Target, riboflavin kinase from Staphylothermus marinus: MPIKLKGKIVSGLGVGAKYVQLYRGVFNKYLGIDPYPGTLNIDIGQDFFIYTKKLKAKIIPPPRKGLGCVLAYPGILMGIKIYVIKPCITNHGRNILEIISDKNLRKTLNLKDNDIVEIIIYDEEDYSYI

Starting antibody Fv (heavy chain H: and light chain L:, each numbered sequentially; target residues carry no prefix): VH: QVQLVQSGAEVKKPGSSVKVSCKASGGSFSDHFIHWVRQAPGQGLEWMGIILPLYDSTYYNQRFKGRVTITADESTSTAYMELSSLRSEDTAVYYCARDANPGYLTGRLDVWGQGTLVTVSS VL: DIVMTQTPLSLSVTPGQPASISCRSSQSLLDDGGDSRLHWYLQKPGQSPQLLIYEVSNRASGVPDRFSGSGSGTDFTLKISRVEAEDVGVYYCMQVLDLPHTFGQGTKLEIK

In silico complex, binder last:
Amino acid sequence: MPIKLKGKIVSGLGVGAKYVQLYRGVFNKYLGIDPYPGTLNIDIGQDFFIYTKKLKAKIIPPPRKGLGCVLAYPGILMGIKIYVIKPCITNHGRNILEIISDKNLRKTLNLKDNDIVEIIIYDEEDYSYI
Amino acid sequence: QVQLVQSGAEVKKPGSSVKVSCKASGGSFSDHFIHWVRQAPGQGLEWMGIILPLYDSTYYNQRFKGRVTITADESTSTAYMELSSLRSEDTAVYYCARDANPGYLTGRLDVWGQGTLVTVSS
Amino acid sequence: DIVMTQTPLSLSVTPGQPASISCRSSQSLLDDGGDSRLHWYLQKPGQSPQLLIYEVSNRASGVPDRFSGSGSGTDFTLKISRVEAEDVGVYYCMQVLDLPHTFGQGTKLEIK
């Protein structure tokens, strides 16, 4: 069952681009995208974990020794295909969703910090219709 | 110190389903990947899939496409593997095993269950 | 899927003599950091598999130093310098670079 979430766009620490670049190969192999090097971060104001039990993530193996795996949740933001990514273990930012796409979402959608957006996150059943 | 204890042996008819349990004790459960591996009589090991219980995230070997379902119950520290539409070639010992590092998918399976024999015969 | 091929499939060894088991992968097991993602398991008669060697050459806890692993990329070797009676069982290599993880066919070690 798809889940709709509203969130406020927030700044990252600038490390999202390095993170996406480090994982670029595995994101390409397992998600089928060549990601824009960066994340769009949104604060949903609540723990995302409340929803993950109803969702099917793609498990992305680590690109090298010493790195963690990543969970990827397919979704849509303003008509654009996205993935919400989460490290397989995280203690931080459970209300912060990090979003990747093959597009620069801020530029493509003219998004700024503090804008409110809505994303749709699909389960496997709904994913088959994208 | 960590132990994985599996449910007992089962005899099943072709076309039915089996659900094997794997209960963890003596350590953390939810943040470790649990792998499922099977071994037909006289044969080698075959990797079936994984679950990360904390997020209920799974990956299934496509060899079992549509027939395997892996679940977990965090409140009882128990993982489950269900195999449907059973065939005689599904006769095997089924193992669960814990990945050594929490949150890492390393394939270092440092703790194994004792195995569950599932026999499929008419 | 990455195919793992072990040779020999069966090995009969006089106690005290060395043994060597080869494992080859259909693709390089090197990760982006240059480490090969391969483990070895031993299944003794009537037992569950146990981790023997991880990441090519690191012995798991409690594994005697007569066991050693080597190799890189596509070619890997497990060596036992002096085989003992407790070493009997089936040895499996396992690639852990990709999902699905895959095992070699196994090498059965017996005592003459």
């Amino acid at each position: 069952m798809p889940i709709k979430l509203k969130g406020k766009i927030v700044s990252g620490l600038g490390v999202g681009a390095k993170y996406v670049q480090l994982y670029r190969g595995v994101f390409n192999k397992y998600l089928g995208i060549d990601p824009y090097p960066g994340t769009l971060n949104i604060d949903i104001g609540q723990d995302f974990f409340i929803y993950t039990k109803k969702l099917k993530a793609k498990i992305i193996p680590p690109p090298r020794k010493g790195l963690g795996c990543v969970l990827a949740y397919p979704g849509i933001l303003m008509g654009i295909k996205i993935y919400v990514i989460k490290p397989c273990i995280t203690n931080h930012g459970r209300n912060i969703l990090e979003i990747i796409s093959d597009k620069n979402l801020r530029k493509t959608l003219n998004l700024k910090d503090n804008d409110i957006v809505e994303i749709i996150i699909y389960d496997e059943e709904d994913y088959s219709y994208i | 110190q960590v132990q994985l204890v599996q449910s007992g042996a089962e005899v099943k008819k072709p076309g039915s389903s089996v659900k094997v349990s794997c209960k963890a004790s003596g350590g953390s459960f939810s943040d470790h990947f649990i792998h499922w591996v099977r071994q037909a009589p006289g044969q080698g090991l075959e990797w079936m899939g994984i679950i990360l219980p904390l997020y209920d995230s799974t990956y299934y070997n496509q060899r079992f496409k549509g027939r395997v379902t892996i679940t977990a119950d965090e409140s009882t520290s128990t993982a489950y593997m269900e195999l449907s539409s059973l065939r005689s070639e599904d006769t095997a010992v089924y193992y669960c095993a814990r990945d050594a590092n929490p949150g890492y998918l390393t394939g270092r399976l440092d703790v194994w269950g004792q195995g569950t024999l599932v026999t499929v015969s008419s | 899927d990455i195919v793992m091929t072990q040779t020999p499939l069966s090995l009969s060894v006089t106690p005290g003599q060395p043994a060597s088991i080869s494992c080859r992968s259909s693709q390089s097991l090197l990760d982006d950091g240059g480490d090969s993602r391969l483990h070895w398991y031993l299944q003794k008669p009537g037992q569950s598999p146990q981790l023997l060697i991880y990441e090519v050459s690191n012995r798991a806890s409690g594994v005697p130093d007569r066991f050693s692993g080597s190799g890189s990329g596509t070619d890997f070797t497990l060596k036992i310098s002096r085989v003992e009676a407790e070493d009997v069982g089936v040895y499996y290599c396992m690639q852990v670079l990709d999902l699905p993880h895959t095992f070699g066919q196994g090498t059965k070690l017996e005592i003459k």

All structures and effects described here are model predictions, untested by experiment.

## Design 1: H:Y55M/H:D56W

In CDR-H2, H:Y55 lies against the target's F49, T52, L71 and C88, while H:D56 only grazes K53. With methionine and tryptophan in their places, the antibody is predicted to bind more tightly.

H:M55 keeps F49 and L71, reaches Y73 and K86, and hydrogen-bonds to T52 through its backbone. H:W56 rests against K53, which loses its salt bridge to H:E74. An indole can cover the hydrocarbon stem of a lysine, which may help, though either change could account for the gain. Both are carried forward.

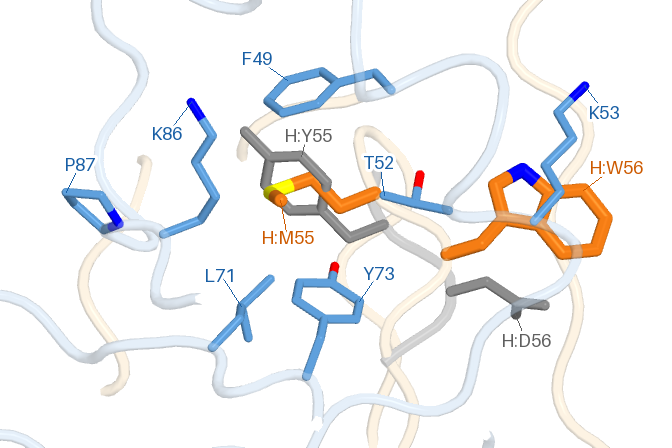
H:Y55M/H:D56W near F49, T52, K53 and L71, with old side chains gray, new ones orange and target residues blue. Here and below, any dashes link polar atoms that lie close in one sampled model; a bond that most other predictions lack is treated as absent in the text.

## Design 2: H:M55W/H:W56L

Tryptophan replaces the methionine on the F49/L71 patch, and leucine replaces the tryptophan on K53. The calculation disfavors this pair relative to design 1.

H:W55 retains F49 and L71 and extends to R94, but lacks the Y73 contact and the hydrogen bond to T52. H:L56 still meets K53. Nearby, H:L54 loses F49, suggesting that the larger ring displaces its neighbors.

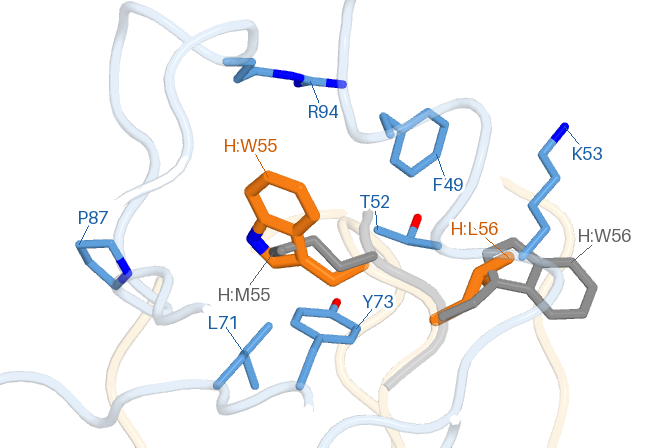
H:M55W/H:W56L with F49, K53, L71, Y73 and R94.

## Design 3: H:D31L/L:D35Q

Two aspartates become neutral: H:D31, which has no lasting target contact, and L:D35, which brushes K65. Predicted binding is much weaker than for design 1.

No reliable bound structure emerges, and the sparse original contacts do not explain so large a loss.

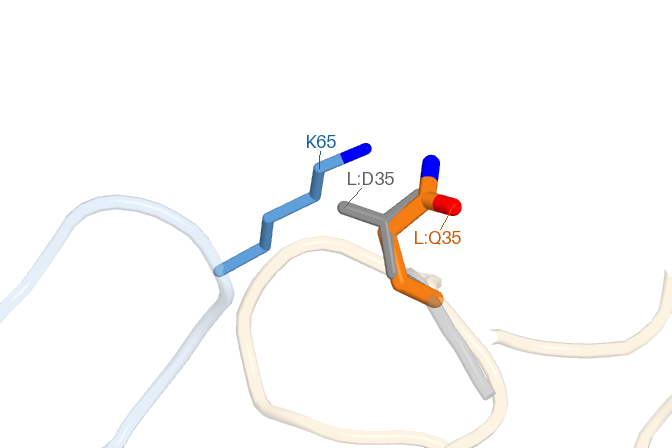
L:D35Q beside K65.

## Design 4: H:S57I/L:D98Q

H:S57 sits against I59 and L71, and L:D98 in CDR-L3 forms a salt bridge with K29 and a hydrogen bond with Y30. The predicted effect of changing them to isoleucine and glutamine is strongly negative.

The antibody can no longer be placed with confidence. Glutamine cannot supply the charge that pairs with K29, and branched isoleucine may crowd the serine's site; either could be responsible.

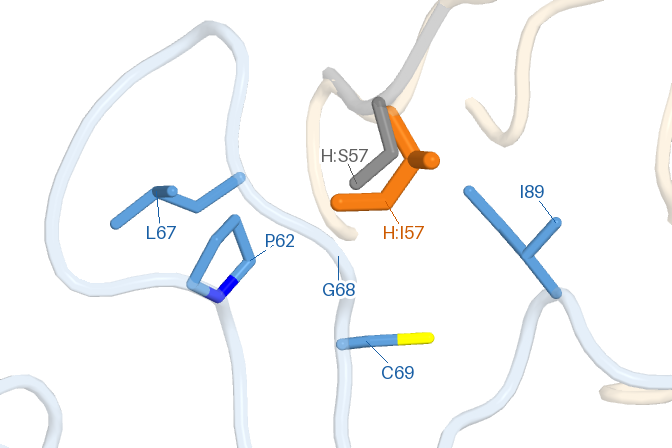
H:S57I with P62, L67, G68, C69 and I89, the old binder superimposed on the new pose.

## Design 5: H:W56G/L:D35F

Glycine removes the indole lying on K53, and phenylalanine replaces the aspartate at the edge of K65. Predicted binding is essentially unchanged, and design 1 remains the best design so far.

H:G56 scarcely reaches K53, but the H:E74 salt bridge to that lysine returns. L:F35 lies along K65 and H:D31 gains a hydrogen bond to T90, while H:M55 loses its bond to T52. Gains and losses may cancel. Neither replaced side chain appears indispensable.

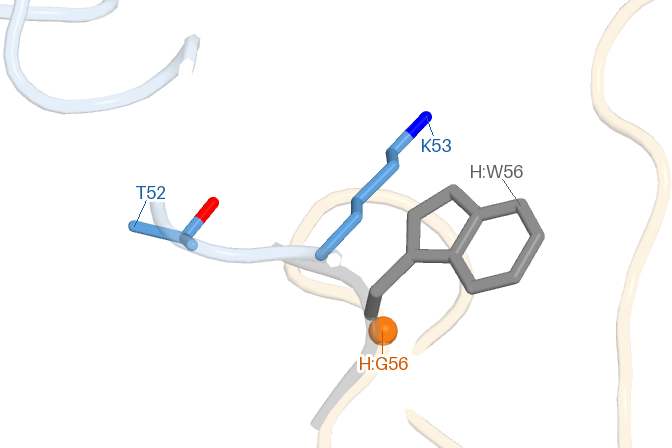
H:W56G beside T52 and K53.

## Design 6: L:D31W/L:R37Y

In CDR-L1, L:D31 contacts R64 and hydrogen-bonds to the K65 backbone, while L:R37 skims the loop from P62 to K65. Making both aromatic is strongly disfavored by the calculation.

The resulting structure is too uncertain to interpret. A short carboxylate is well suited to accepting a hydrogen bond from a backbone amide, a role tryptophan cannot fill, although the tyrosine may also contribute to the loss.

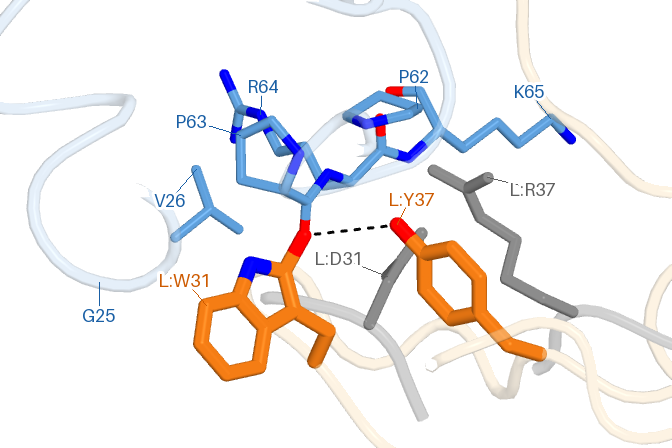
L:D31W/L:R37Y with G25, V26 and the loop from P62 to K65.

## Design 7: H:L105Y/L:D31I

Tyrosine replaces H:L105, a CDR-H3 residue resting on C69, and isoleucine replaces the aspartate that engages R64 and the K65 backbone. This design is predicted to bind far more weakly than design 1.

There is no dependable model of its contacts. Isoleucine has no side-chain hydrogen-bond acceptor, and tyrosine may be too long for the space beside C69.

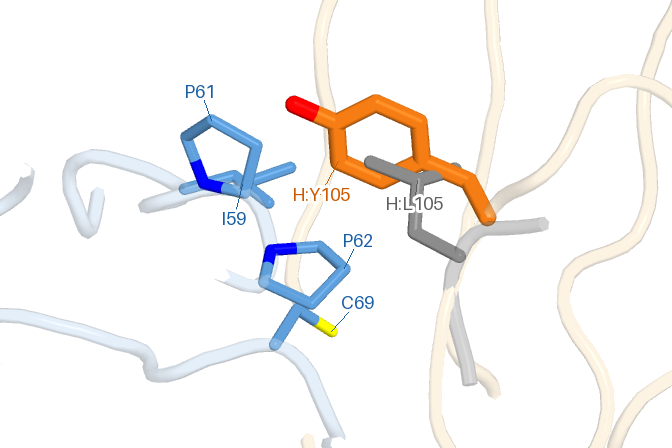
H:L105Y among I59, P61, P62 and C69.

## Design 8: H:M55Y/L:D31E

H:M55, which touches F49, L71, Y73 and K86, reverts to tyrosine, and L:D31, at the K65 backbone, grows by one methylene. Predicted binding is much weaker.

The binding geometry is left unresolved. Glutamate preserves the charge but may carry it past the position needed for the hydrogen bond. This pair alone cannot separate that possibility from an effect of the tyrosine.

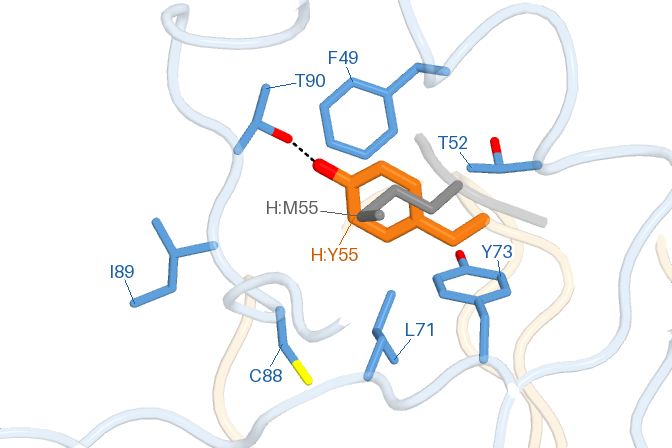
H:M55Y with F49, T52, L71, Y73 and C88.

## Design 9: H:M55V/H:T58A

Two side chains shrink: H:M55 on the F49/L71 patch, and H:T58, which lightly touches the target's A57 and I59. The calculation strongly disfavors the combination.

No trustworthy pose results. Valine may be too short to span the patch, and alanine removes a hydroxyl that could help organize CDR-H2.

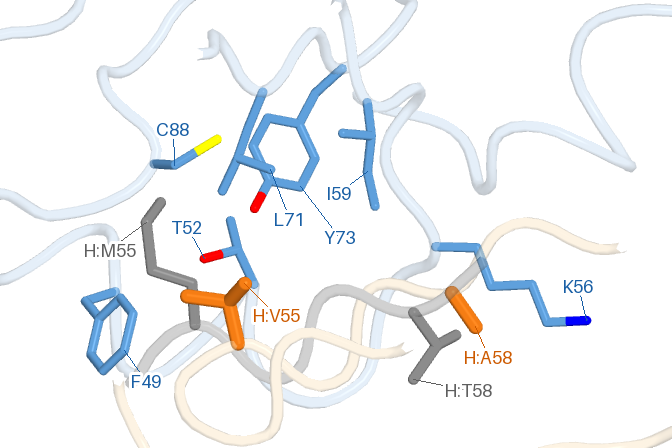
H:M55V/H:T58A with F49, T52, K56, I59 and L71.

## Design 10: H:W56D/L:R37W

H:W56, against K53, returns to aspartate, while tryptophan replaces L:R37 at the fringe of the P62 to K65 loop. The predicted effect is large and negative.

H:D56 forms a salt bridge with the target's K56, and L:W37 lies against R64 and K65. However, H:F33 and H:L52 both lose C88, and H:M55 loses its bond to T52. The new contacts seem to come at the cost of the overall fit. Since design 5 tolerates removal of H:W56, the missing indole alone is an unlikely explanation.

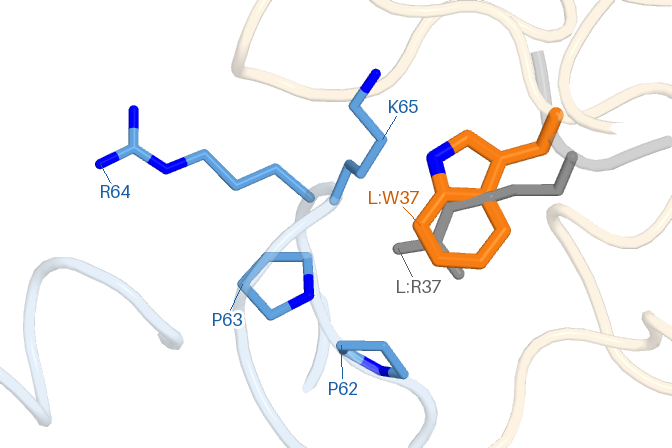
L:R37W beside P62, P63, R64 and K65.

## Design 11: L:D35Y/L:D98E

Tyrosine replaces L:D35, in glancing contact with K65, and glutamate replaces L:D98, the partner of K29 and Y30. The antibody is predicted to bind much more weakly than design 1.

Its position on the target is uncertain. An aromatic ring at L:35 is tolerated in design 5, so suspicion falls on the glutamate, whose extra length may prevent it from engaging K29 and Y30 together.

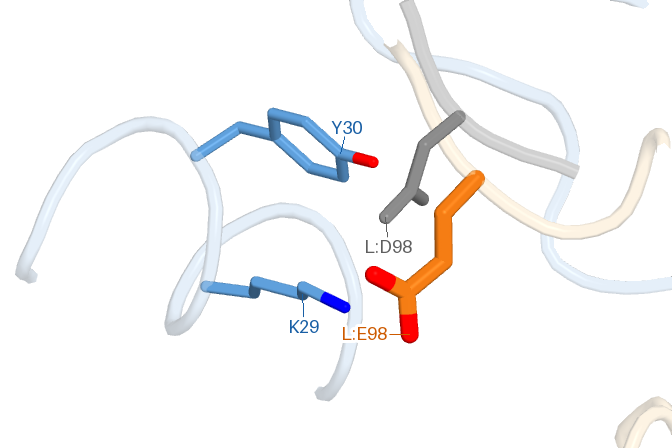
L:D98E with K29 and Y30.

## Design 12: H:M55W/L:D98I

The methionine on F49, L71, Y73 and K86 becomes tryptophan, and the aspartate bonded to K29 and Y30 becomes isoleucine. Predicted binding is weaker.

H:W55 gives up Y73 but spreads to F48 and R94, keeping the backbone bond to T52. L:I98 merely brushes Y30, and L:D31 loses its hydrogen bond to K65. Broader packing apparently fails to repay the loss of these polar interactions, and the tryptophan may itself carry a cost.

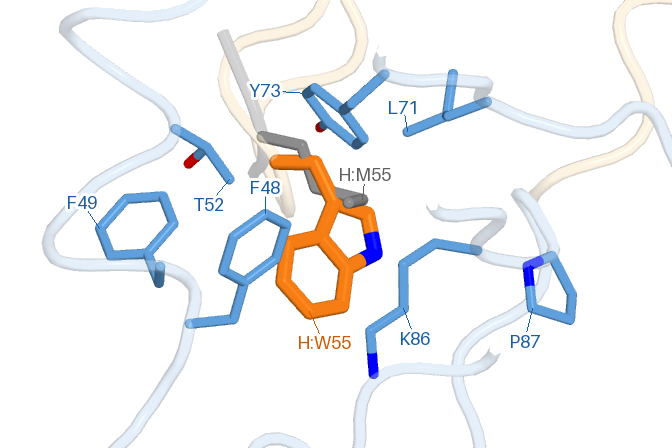
H:M55W with F48, F49, T52, L71 and K86.

## Design 13: H:L54I/L:D98M

H:L54, which leans on F49, changes to its isomer, while methionine replaces L:D98 at K29 and Y30. The predicted effect is negative, leaving design 1 the best design so far.

H:I54 still meets F49, but L:M98 makes only faint contact with the aspartate's partners. L:D31 also lets go of R64 and K65. As in design 12, removing the carboxylate may loosen the light chain's hold beyond the changed position.

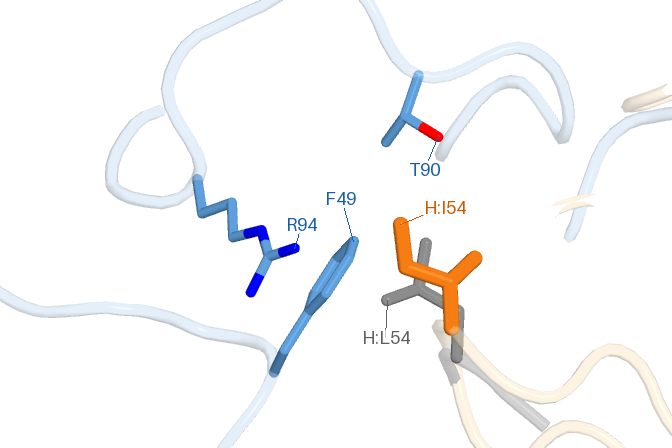
H:L54I near F49, T90 and R94.

## Design 14: H:M55Y/H:T106D

Tyrosine again replaces the methionine on the F49/L71 patch, now with aspartate in place of H:T106, a CDR-H3 residue without a persistent target contact. The calculation favors this design over design 1, and both changes are carried forward.

H:Y55 contacts F49 and L71, while H:D106 finds no steady partner, so the contacts do not explain the gain. Longer-range attraction to the target's basic residues is one possibility. The result also suggests that L:D31E, rather than the tyrosine, is the main liability in design 8.

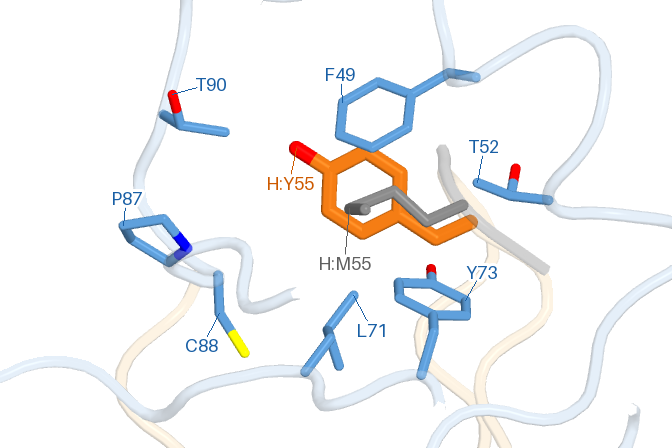
H:M55Y with F49, T52, L71, Y73 and P87.

## Design 15: H:S57A/H:Y104K

Alanine replaces H:S57 against I59 and L71, and lysine replaces H:Y104, which lies across G66, L67, G68 and I89. Predicted binding is stronger than for design 14, and both changes are kept.

H:A57 retains both nonpolar neighbors. H:K104 touches G66 and I89 and hydrogen-bonds to the G66 backbone. Further hydrogen bonds appear between H:Y55 and the P87 backbone and between H:T58 and K56. Alanine may spare the cost of burying a hydroxyl, while flexible lysine suits the exposed backbone of a glycine-rich loop. Their separate contributions are unknown.

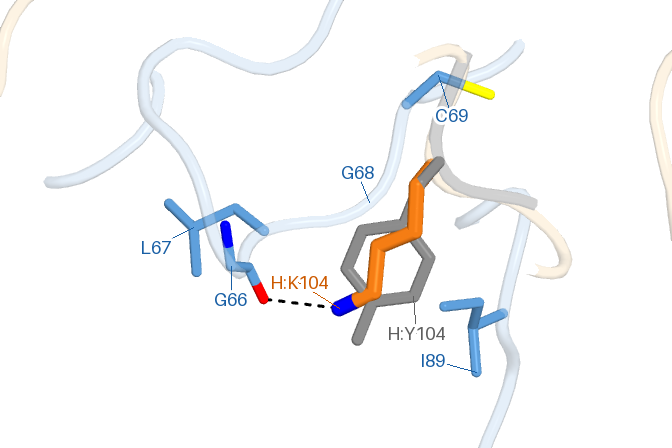
H:Y104K with G66, L67, G68, C69 and I89.

## The resulting antibody

Design 15 is the best overall and is predicted to bind far more tightly than the starting antibody. It carries H:D56W/H:S57A/H:Y104K/H:T106D, with H:Y55 restored and the light chain unchanged.

Final sequence: VH: QVQLVQSGAEVKKPGSSVKVSCKASGGSFSDHFIHWVRQAPGQGLEWMGIILPLYWATYYNQRFKGRVTITADESTSTAYMELSSLRSEDTAVYYCARDANPGKLDGRLDVWGQGTLVTVSS VL: DIVMTQTPLSLSVTPGQPASISCRSSQSLLDDGGDSRLHWYLQKPGQSPQLLIYEVSNRASGVPDRFSGSGSGTDFTLKISRVEAEDVGVYYCMQVLDLPHTFGQGTKLEIK

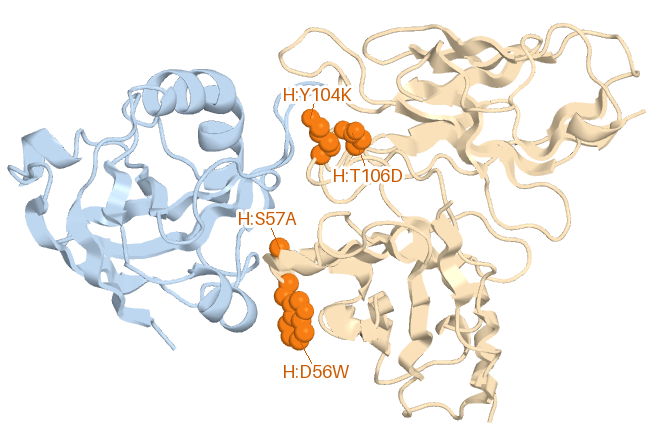
The final complex, with the target pale blue, the binder pale orange and side chains that differ from the start as orange spheres.

## What the target asks of a binder

On the nonpolar surface formed by F49, I59 and L71, the predictions favor side chains matched in size to their sites: tyrosine or methionine at H:55 and a small residue such as alanine at H:57. Designs with tryptophan or valine at H:55, or isoleucine at H:57, are disfavored. H:F33, H:L105 and L:L99 extend the packing over I59, P61 and C69. The favored CDR-H3 has lysine at H:104, bonded to the G66 backbone, and aspartate at H:106. H:56 and L:35 appear less demanding, though the best design covers K53 with tryptophan.

In the light chain, the predictions favor aspartate at L:31, for the K65 backbone, and at L:98, for K29 and Y30, alongside the salt bridge from L:E55 to K65. Because the changes come in pairs, these individual preferences remain inferences. The most consistent pattern argues against placing an aromatic ring at L:37 or replacing either of those aspartates, even with glutamate: their reach seems to matter as well as their charge.